# A nanobody against the acetylase RimI

Target, ribosomal protein S18 acetylase RimI from Bacillaceae: MSYIIKKMTQKHAIEILTWKYEKPYDFYNNVLSGDALLELQNGSYRTVHSPTRELIGFFCFGSSAQVHSKNHKEIYKDNCLDIGIGMKPERTGQGNGHLFFANILQCIEEEFPKSVIRLTVASFNKRAIHLYEKFNFVQVHEFSNSRATFITMIKKK

Starting binder, a 124-residue nanobody: QVQLQESGGGLVQTGGSLRLSCKASGRTSTIPNMAWSRQAPGKQREFVASIILNSGSEYYSGSVKGRFTVSRDNAKETVYLQMNDLKPEDSAVYYCAADKQFSIPGFSPEDDYWGRGTQVTVSS

A model of the two together, with the target as the first chain:
Amino acid sequence: MSYIIKKMTQKHAIEILTWKYEKPYDFYNNVLSGDALLELQNGSYRTVHSPTRELIGFFCFGSSAQVHSKNHKEIYKDNCLDIGIGMKPERTGQGNGHLFFANILQCIEEEFPKSVIRLTVASFNKRAIHLYEKFNFVQVHEFSNSRATFITMIKKK
Amino acid sequence: QVQLQESGGGLVQTGGSLRLSCKASGRTSTIPNMAWSRQAPGKQREFVASIILNSGSEYYSGSVKGRFTVSRDNAKETVYLQMNDLKPEDSAVYYCAADKQFSIPGFSPEDDYWGRGTQVTVSS
């Protein structure tokens, strides 16, 4: 049961930017804007679709997946491939996370087979942290910006 | 285009309470989030709490969770920080910040609006 991964389109970017999550995950809600549309279409984003072609999520890689802070350069100094993910709100909290993340990781590891994979997650998001731990991610750094406390996690082999 | 003014700081004894206010003015209708940070002498500025203005969702640093409460009054364009069970290590200049840009996973705005700060001193 493989998901279908495609390049980001403006239609899907608009849809993603209008997604609304339940508390406390509305931390991740976006506002539809020109800058947000340009960001999602910068070439580092991919959409994830079900076998029936329903948009079910997205991911990004590289600097787009990093979280800015005062110590940004120190936090991200090691040469890793940063990734970020987002699942459609209606699919969250229903046991879909493992298959969703497994398909994303398979795609990333096939395209970047020698990269060390890193992600950044808000520390309140215990659901996501537990998921990443099941895929052998371990915490490396903890830091804050003006909005929240975050951790970086690196995938062990 | 947005100005932030903190108030409510002062001197308080250990175990006491204070309520900080941050009034936003200017082009405030586009601000999605407001937050509190603090900086003690010789230390880096650190996150304290934040709130999403339209939903009221609250986020806290581990050091203040359970003791501090952030809230908002959108009609007055004001956010508050209720600080209970204060400790000497809570002594700092407290700054209000407003999120200038939207955030998505991996996209972090480089600029926020910042207030001038208000001093909180907790005596033993």

The site on RimI included a stretch from K23 to L40, a patch around S64 and H68, and the segment from S144 to A148. The nanobody faced it with CDR2, CDR3 and some framework residues. Numbering is sequential along each chain and follows no antibody scheme.

All structures, and all verdicts on whether binding improved, declined or held steady, came from computation rather than measurement. Each round altered the reference, meaning the best design so far, and was compared with it.

## CDR2 and its neighbours

Round 1 combined A35→N in CDR1 with S50→D in CDR2, and the variant was far less likely to bind, by the model. Binder S50 had rested against target R147 and hydrogen-bonded to its backbone, while binder A35 only grazed target S146. No reliable pose emerged. Aspartate near arginine looks attractive, but it cannot normally donate a hydrogen bond as serine can. Either substitution could have been responsible.

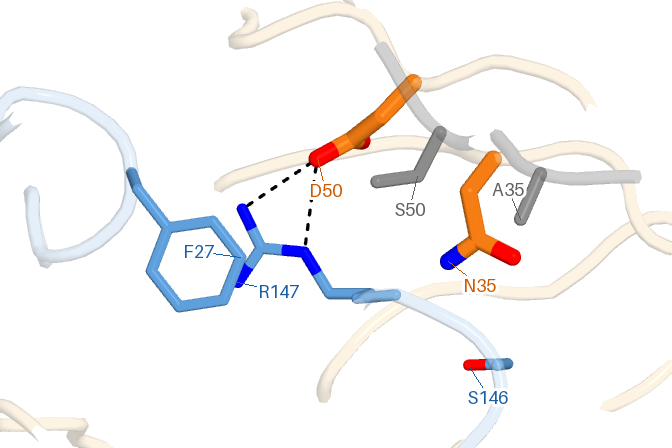
S50→D and A35→N near target F27, S146 and R147, with old side chains gray, new ones orange and target residues blue. The close-ups each come from a single predicted structure, whose polar contacts are dashed; a bond that most other predictions lack is treated as absent in the text.

Round 2 paired S57→Y in CDR2 with F107→L in CDR3 and was far inferior by the score. Binder S57 had hydrogen-bonded to target D26, and binder F107 had lain against target E39. The variant could not be placed with confidence. Tyrosine's hydroxyl sits much farther out than serine's and may have overshot, though leucine's part was not separated.

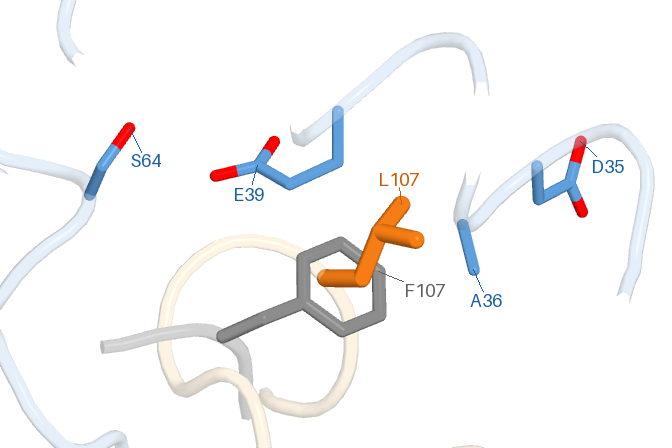
F107→L beside target D35, A36, E39 and S64.

Round 3 made S103→A and P105→F in CDR3, leaving the score about level. Binder residue 103 still only brushed target N30. Whereas the proline had skimmed target Y28 and S64, the phenylalanine packed against target F58, C60, G84 and I85, but binder F102 lost its packing on target A36. Gain and loss may have cancelled, and the starting design remained the reference.

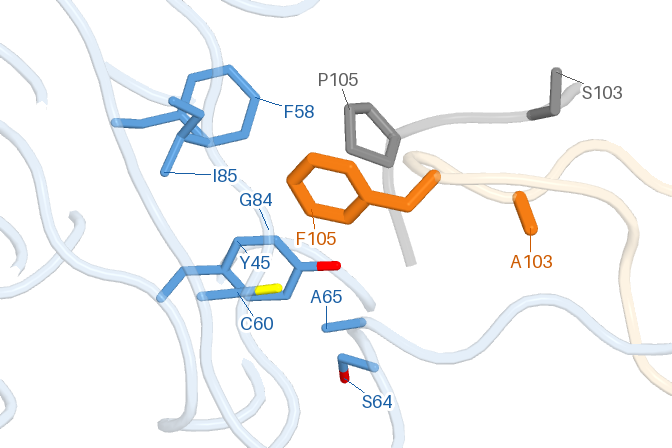
P105→F and S103→A with target Y45, F58, C60, S64, A65, G84 and I85.

Round 4 tested S55→A in CDR2, which the model rated much less likely to bind. The serine had hydrogen-bonded to target D26 and, through its backbone, to target K23. With alanine there was no dependable pose. Since this substitution removes only a hydroxyl, the bond to D26 was probably important.

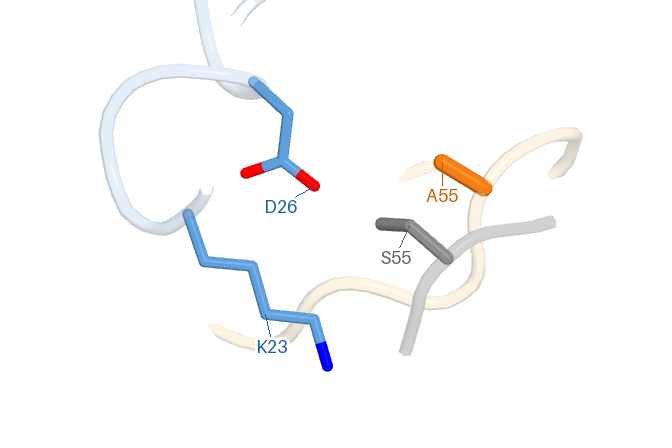
S55→A next to target K23 and D26.

## Around target R147 and F27

In round 5, D112→R in CDR3 was inferior by the score. The arginine kept the aspartate's hydrogen bond to target S146 and added packing there. Binder S55 gained packing on target K23, and binder F102 traded target A36 for R147. These contacts do not explain the decline, although a positive charge near target R147 may have been unwelcome.

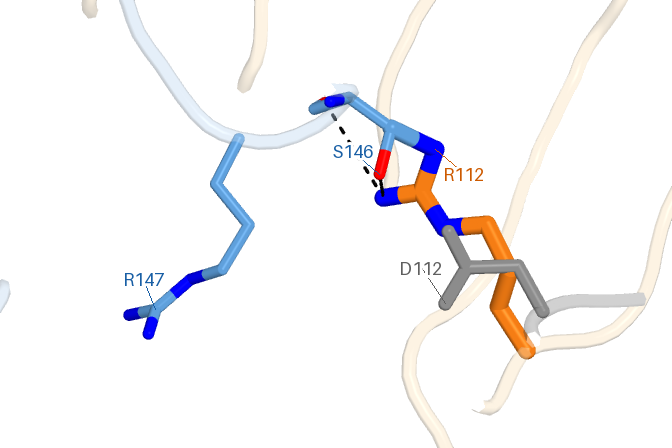
D112→R beside target S146 and R147.

Round 6 introduced Y59→D in CDR2, and binding became far less likely, by the model. The tyrosine had packed against target F27 and F124 while hydrogen-bonding to the backbone of target P24 and F27. The variant had no trustworthy pose. Short, charged aspartate presumably supplied neither the aromatic surface nor the reach.

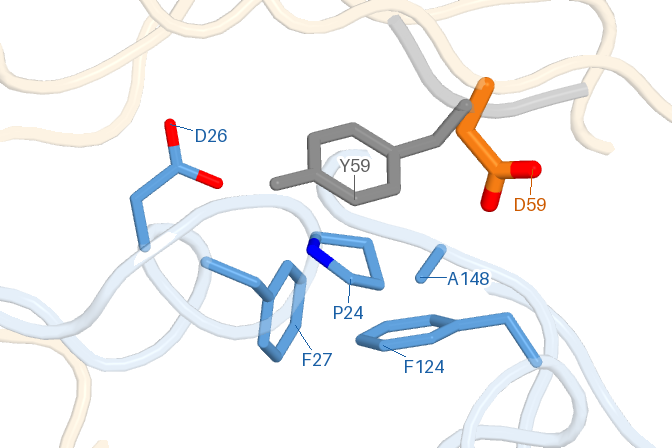
Y59→D among target P24, D26, F27, F124 and A148.

Round 7 joined S50→Y and S55→G in CDR2, a pair far inferior by the score. The serines had hydrogen-bonded to the backbone of target R147 and to target D26, respectively, and no convincing pose remained. Tyrosine may have crowded the site, but round 4 suggested that losing the hydroxyl at binder position 55 could suffice.

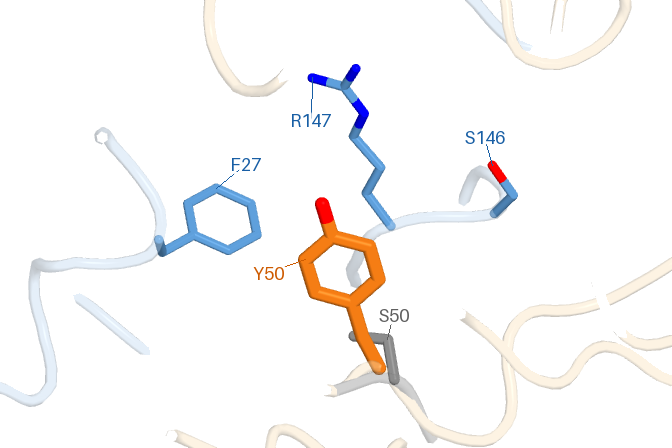
S50→Y near target F27, S146 and R147.

## CDR3 and the CDR2 turn

With S103→D and P109→A in CDR3, round 8 was far less likely to bind, by the model. Binder S103 had only grazed target N29 and N30, and binder P109 had no persistent partner, yet the complex could no longer be confidently predicted. The contacts offer little explanation, though added charge or a looser loop might have contributed.

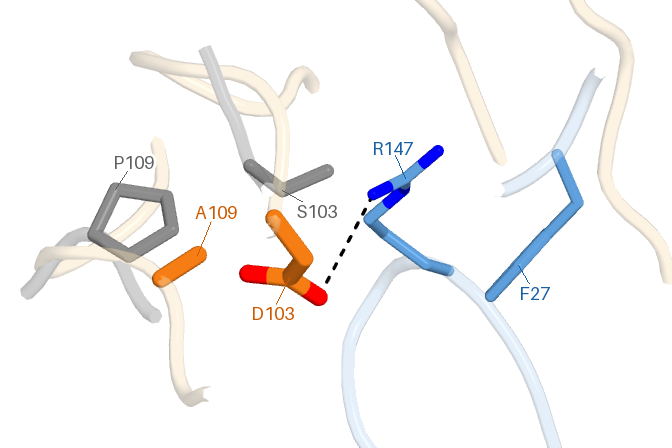
S103→D and P109→A with target F27 and R147.

Round 9 tried S108→R in CDR3, which was superior by the score and became the reference. Arginine packed against target H68, as serine had, so that contact does not account for the gain. Its positive charge may have suited a surface bearing the acidic target residues D35 and E39, but no salt bridge was seen.

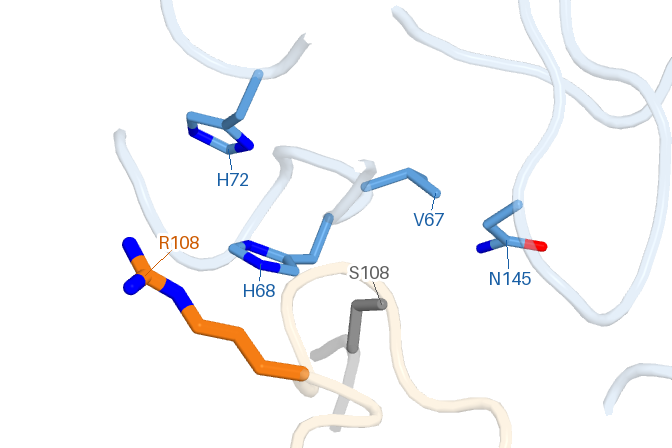
S108→R near target V67, H68, H72 and N145.

Round 10 brought D99→E and P105→D into CDR3, making the design less likely to bind, by the model. Binder D99 had formed a salt bridge with target R147, which the longer glutamate scarcely reached. Binder residue 105 lost the backbone hydrogen bond to target Y45 that it made in this reference, and binder I104, G106 and R108 lost contacts too. Both substitutions plausibly hurt, the first suggesting that the right charge also needs the right length.

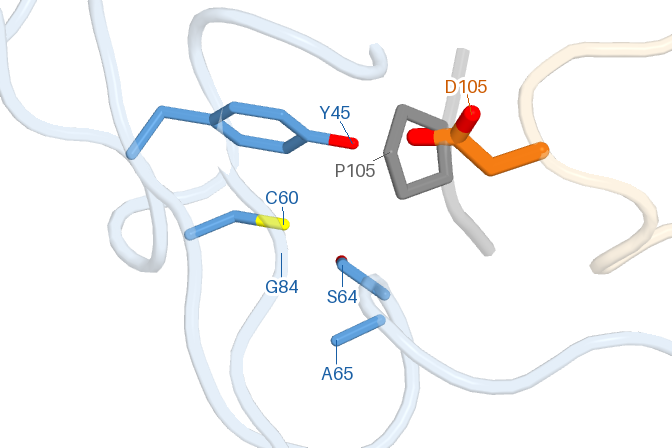
D99→E's companion substitution, P105→D, with target Y45, C60, S64, A65 and G84.

In round 11, S55→P and S57→A in CDR2 were far inferior by the score. Both hydroxyls that had bonded to target D26 were gone, and no reliable pose was found. Proline also constrains the backbone, but the missing donors offered the simpler explanation.

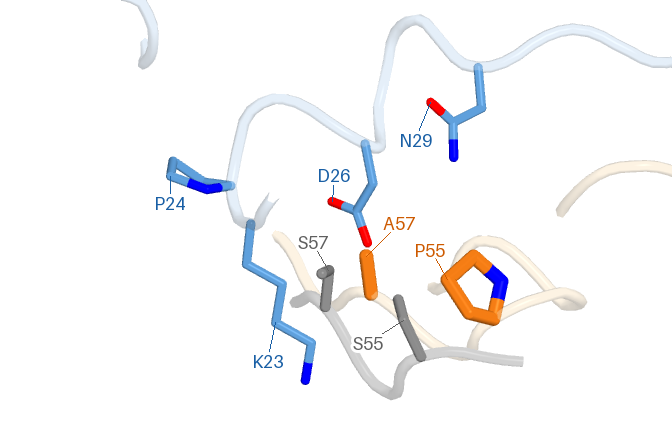
S55→P and S57→A beside target K23, P24, D26 and N29.

Round 12 made S103→G and F107→G in CDR3. By the model this design was far more likely to bind, and it became the reference, retaining R108. In the previous reference, binder S103 had bonded to target F27, N29 and N30, while binder F107 had no steady partner. Now the pose shifted: binder G103 formed a backbone-to-backbone hydrogen bond with target V31, and binder G107 lightly touched the patch around target S64.

Binder I104 gained packing on target D35, and binder P105 on target L17 and A36, although some older contacts with target N30, S64 and H68 disappeared. Glycine's small size and backbone freedom may have let the loop settle differently. Neither substitution was tested alone, so they share the credit.

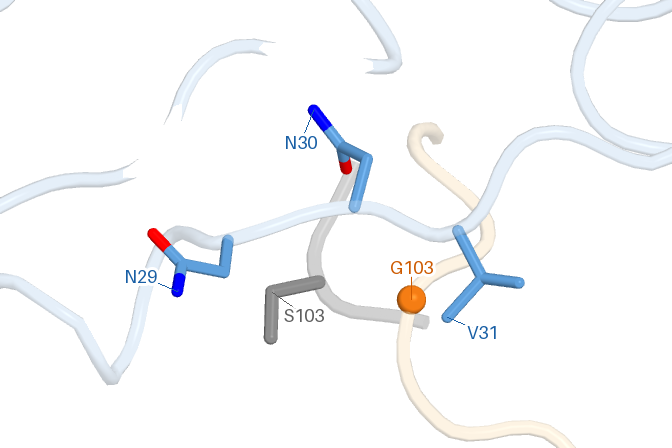
S103→G near target N29, N30 and V31, with the old binder laid onto the new pose.

Round 13 applied S57→R in CDR2 and came out far inferior by the score. The serine had hydrogen-bonded to target D26, whereas the arginine variant yielded no dependable pose. Despite its complementary charge, arginine was probably too long for a spot suited to a small hydrogen-bond donor.

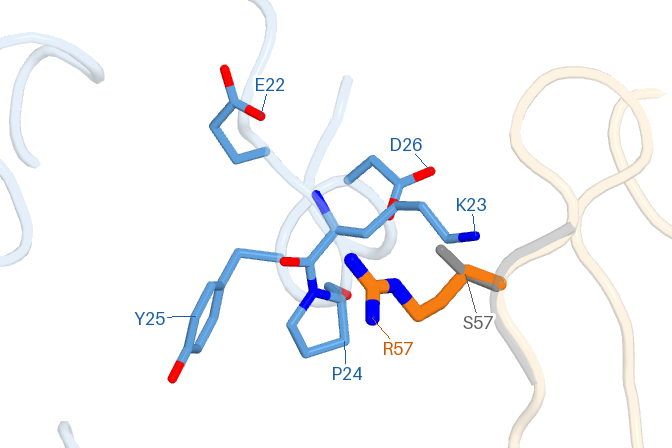
S57→R with target E22, K23, P24, Y25 and D26, the variant laid onto the earlier design's pose.

## The CDR3 stretch near target D35 and S64

Round 14 made the reversion R108→S, which the model judged much less likely to bind. The arginine had only brushed target D35 and H68, and the serine grazed target R147 instead. Binder Q101 gained a backbone bond to target R147, but binder I104 lost its packing on target D35, and binder E110 lost contacts with target N145 and S146. The arginine may therefore have helped indirectly, by positioning the loop.

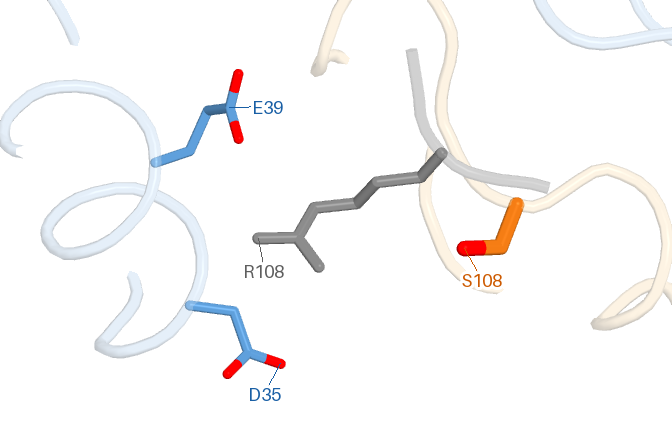
R108→S near target D35 and E39.

Round 15 combined G107→F and D112→E in CDR3 and was inferior by the score. Where glycine had skimmed the patch around target S64, phenylalanine packed on target D35, and the glutamate lost the aspartate's hydrogen bond to target S146. The pose moved, adding contacts with target N29, N71 and R147 but breaking the bond from binder G103 to target V31 and the salt bridge from binder D99 to target R147. Either larger side chain could have displaced the loop.

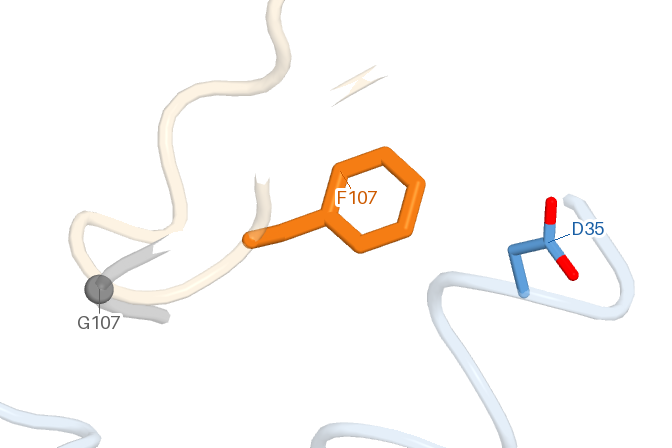
G107→F beside target D35, with the old binder laid onto the new pose.

Round 16 paired S57→I in CDR2 with G107→D in CDR3, and the model found binding far less likely. No credible pose was obtained. Isoleucine could not replace the serine's hydrogen bond to target D26, which might explain the result alone. The effect of an acid where glycine had grazed target S63 and S64 remained uncertain.

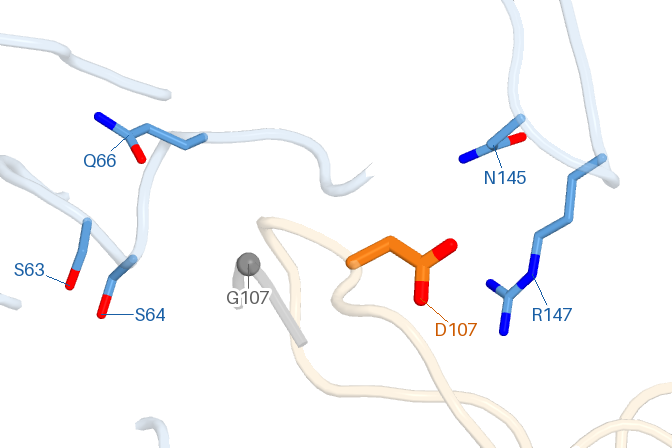
G107→D with target S63, S64, Q66, N145 and R147, the variant laid onto the earlier design's pose.

In round 17, G106→A and G107→R in CDR3 were inferior by the score. Both glycines had made only light contacts. The alanine packed on target S64 and A65, while the arginine merely grazed target R147. The pose shifted, separating binder G103 from target V31, binder I104 from target D35 and binder P105 from target L17. Adding side chains here may have disturbed the loop's fit.

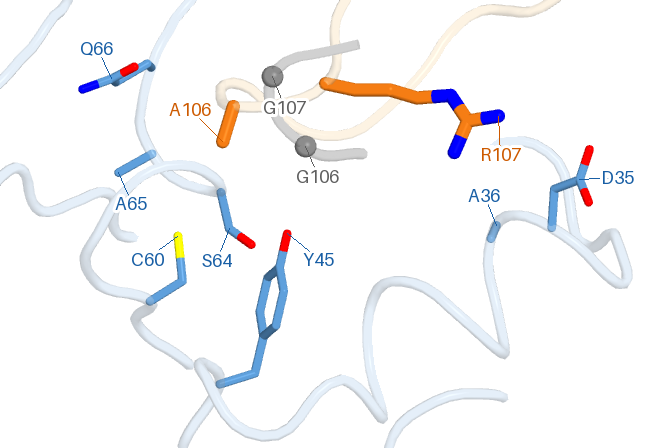
G106→A and G107→R with target D35, A36, Y45, C60, S64, A65 and Q66.

## The whole interface

The best design was that of round 12, carrying S103→G, F107→G and S108→R. It was far superior to the start by the score, and its interface was predicted with confidence.

Final sequence: QVQLQESGGGLVQTGGSLRLSCKASGRTSTIPNMAWSRQAPGKQREFVASIILNSGSEYYSGSVKGRFTVSRDNAKETVYLQMNDLKPEDSAVYYCAADKQFGIPGGRPEDDYWGRGTQVTVSS

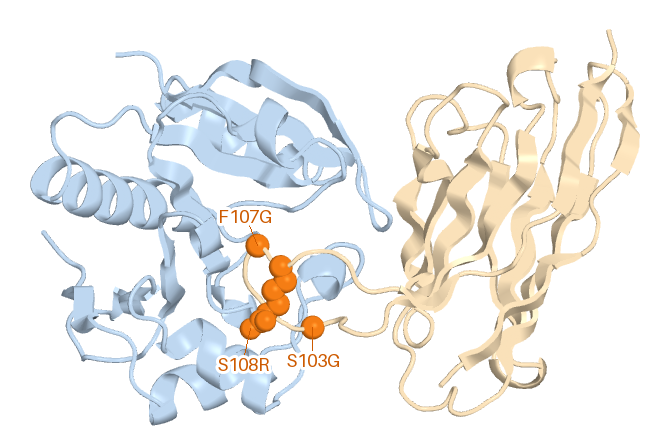
The final complex, with the target pale blue, the binder pale orange and side chains that differ from the start as orange spheres.

The predictions favored small hydroxyl side chains at binder positions 55 and 57, facing target D26, and tyrosine at binder position 59, against target F27 and F124. Target R147 was met by binder F47, S50 and the short acid D99, and target S146 by binder E110, D112 and W114.

In CDR3, the model preferred the pair of glycines at 103 and 107, together with arginine at 108. In that arrangement the binder's backbone bonded to target V31, binder I104 lay on target D35, and binder P105 packed among target L17, A36, E39 and L40.

The predictions argued against removing or enlarging the CDR2 serines, replacing binder Y59 with an acid, or putting arginine at binder position 112. Lengthening binder D99 or D112, or adding bulk at binder positions 106 and 107, also looked unfavorable, though those substitutions were tested only in pairs.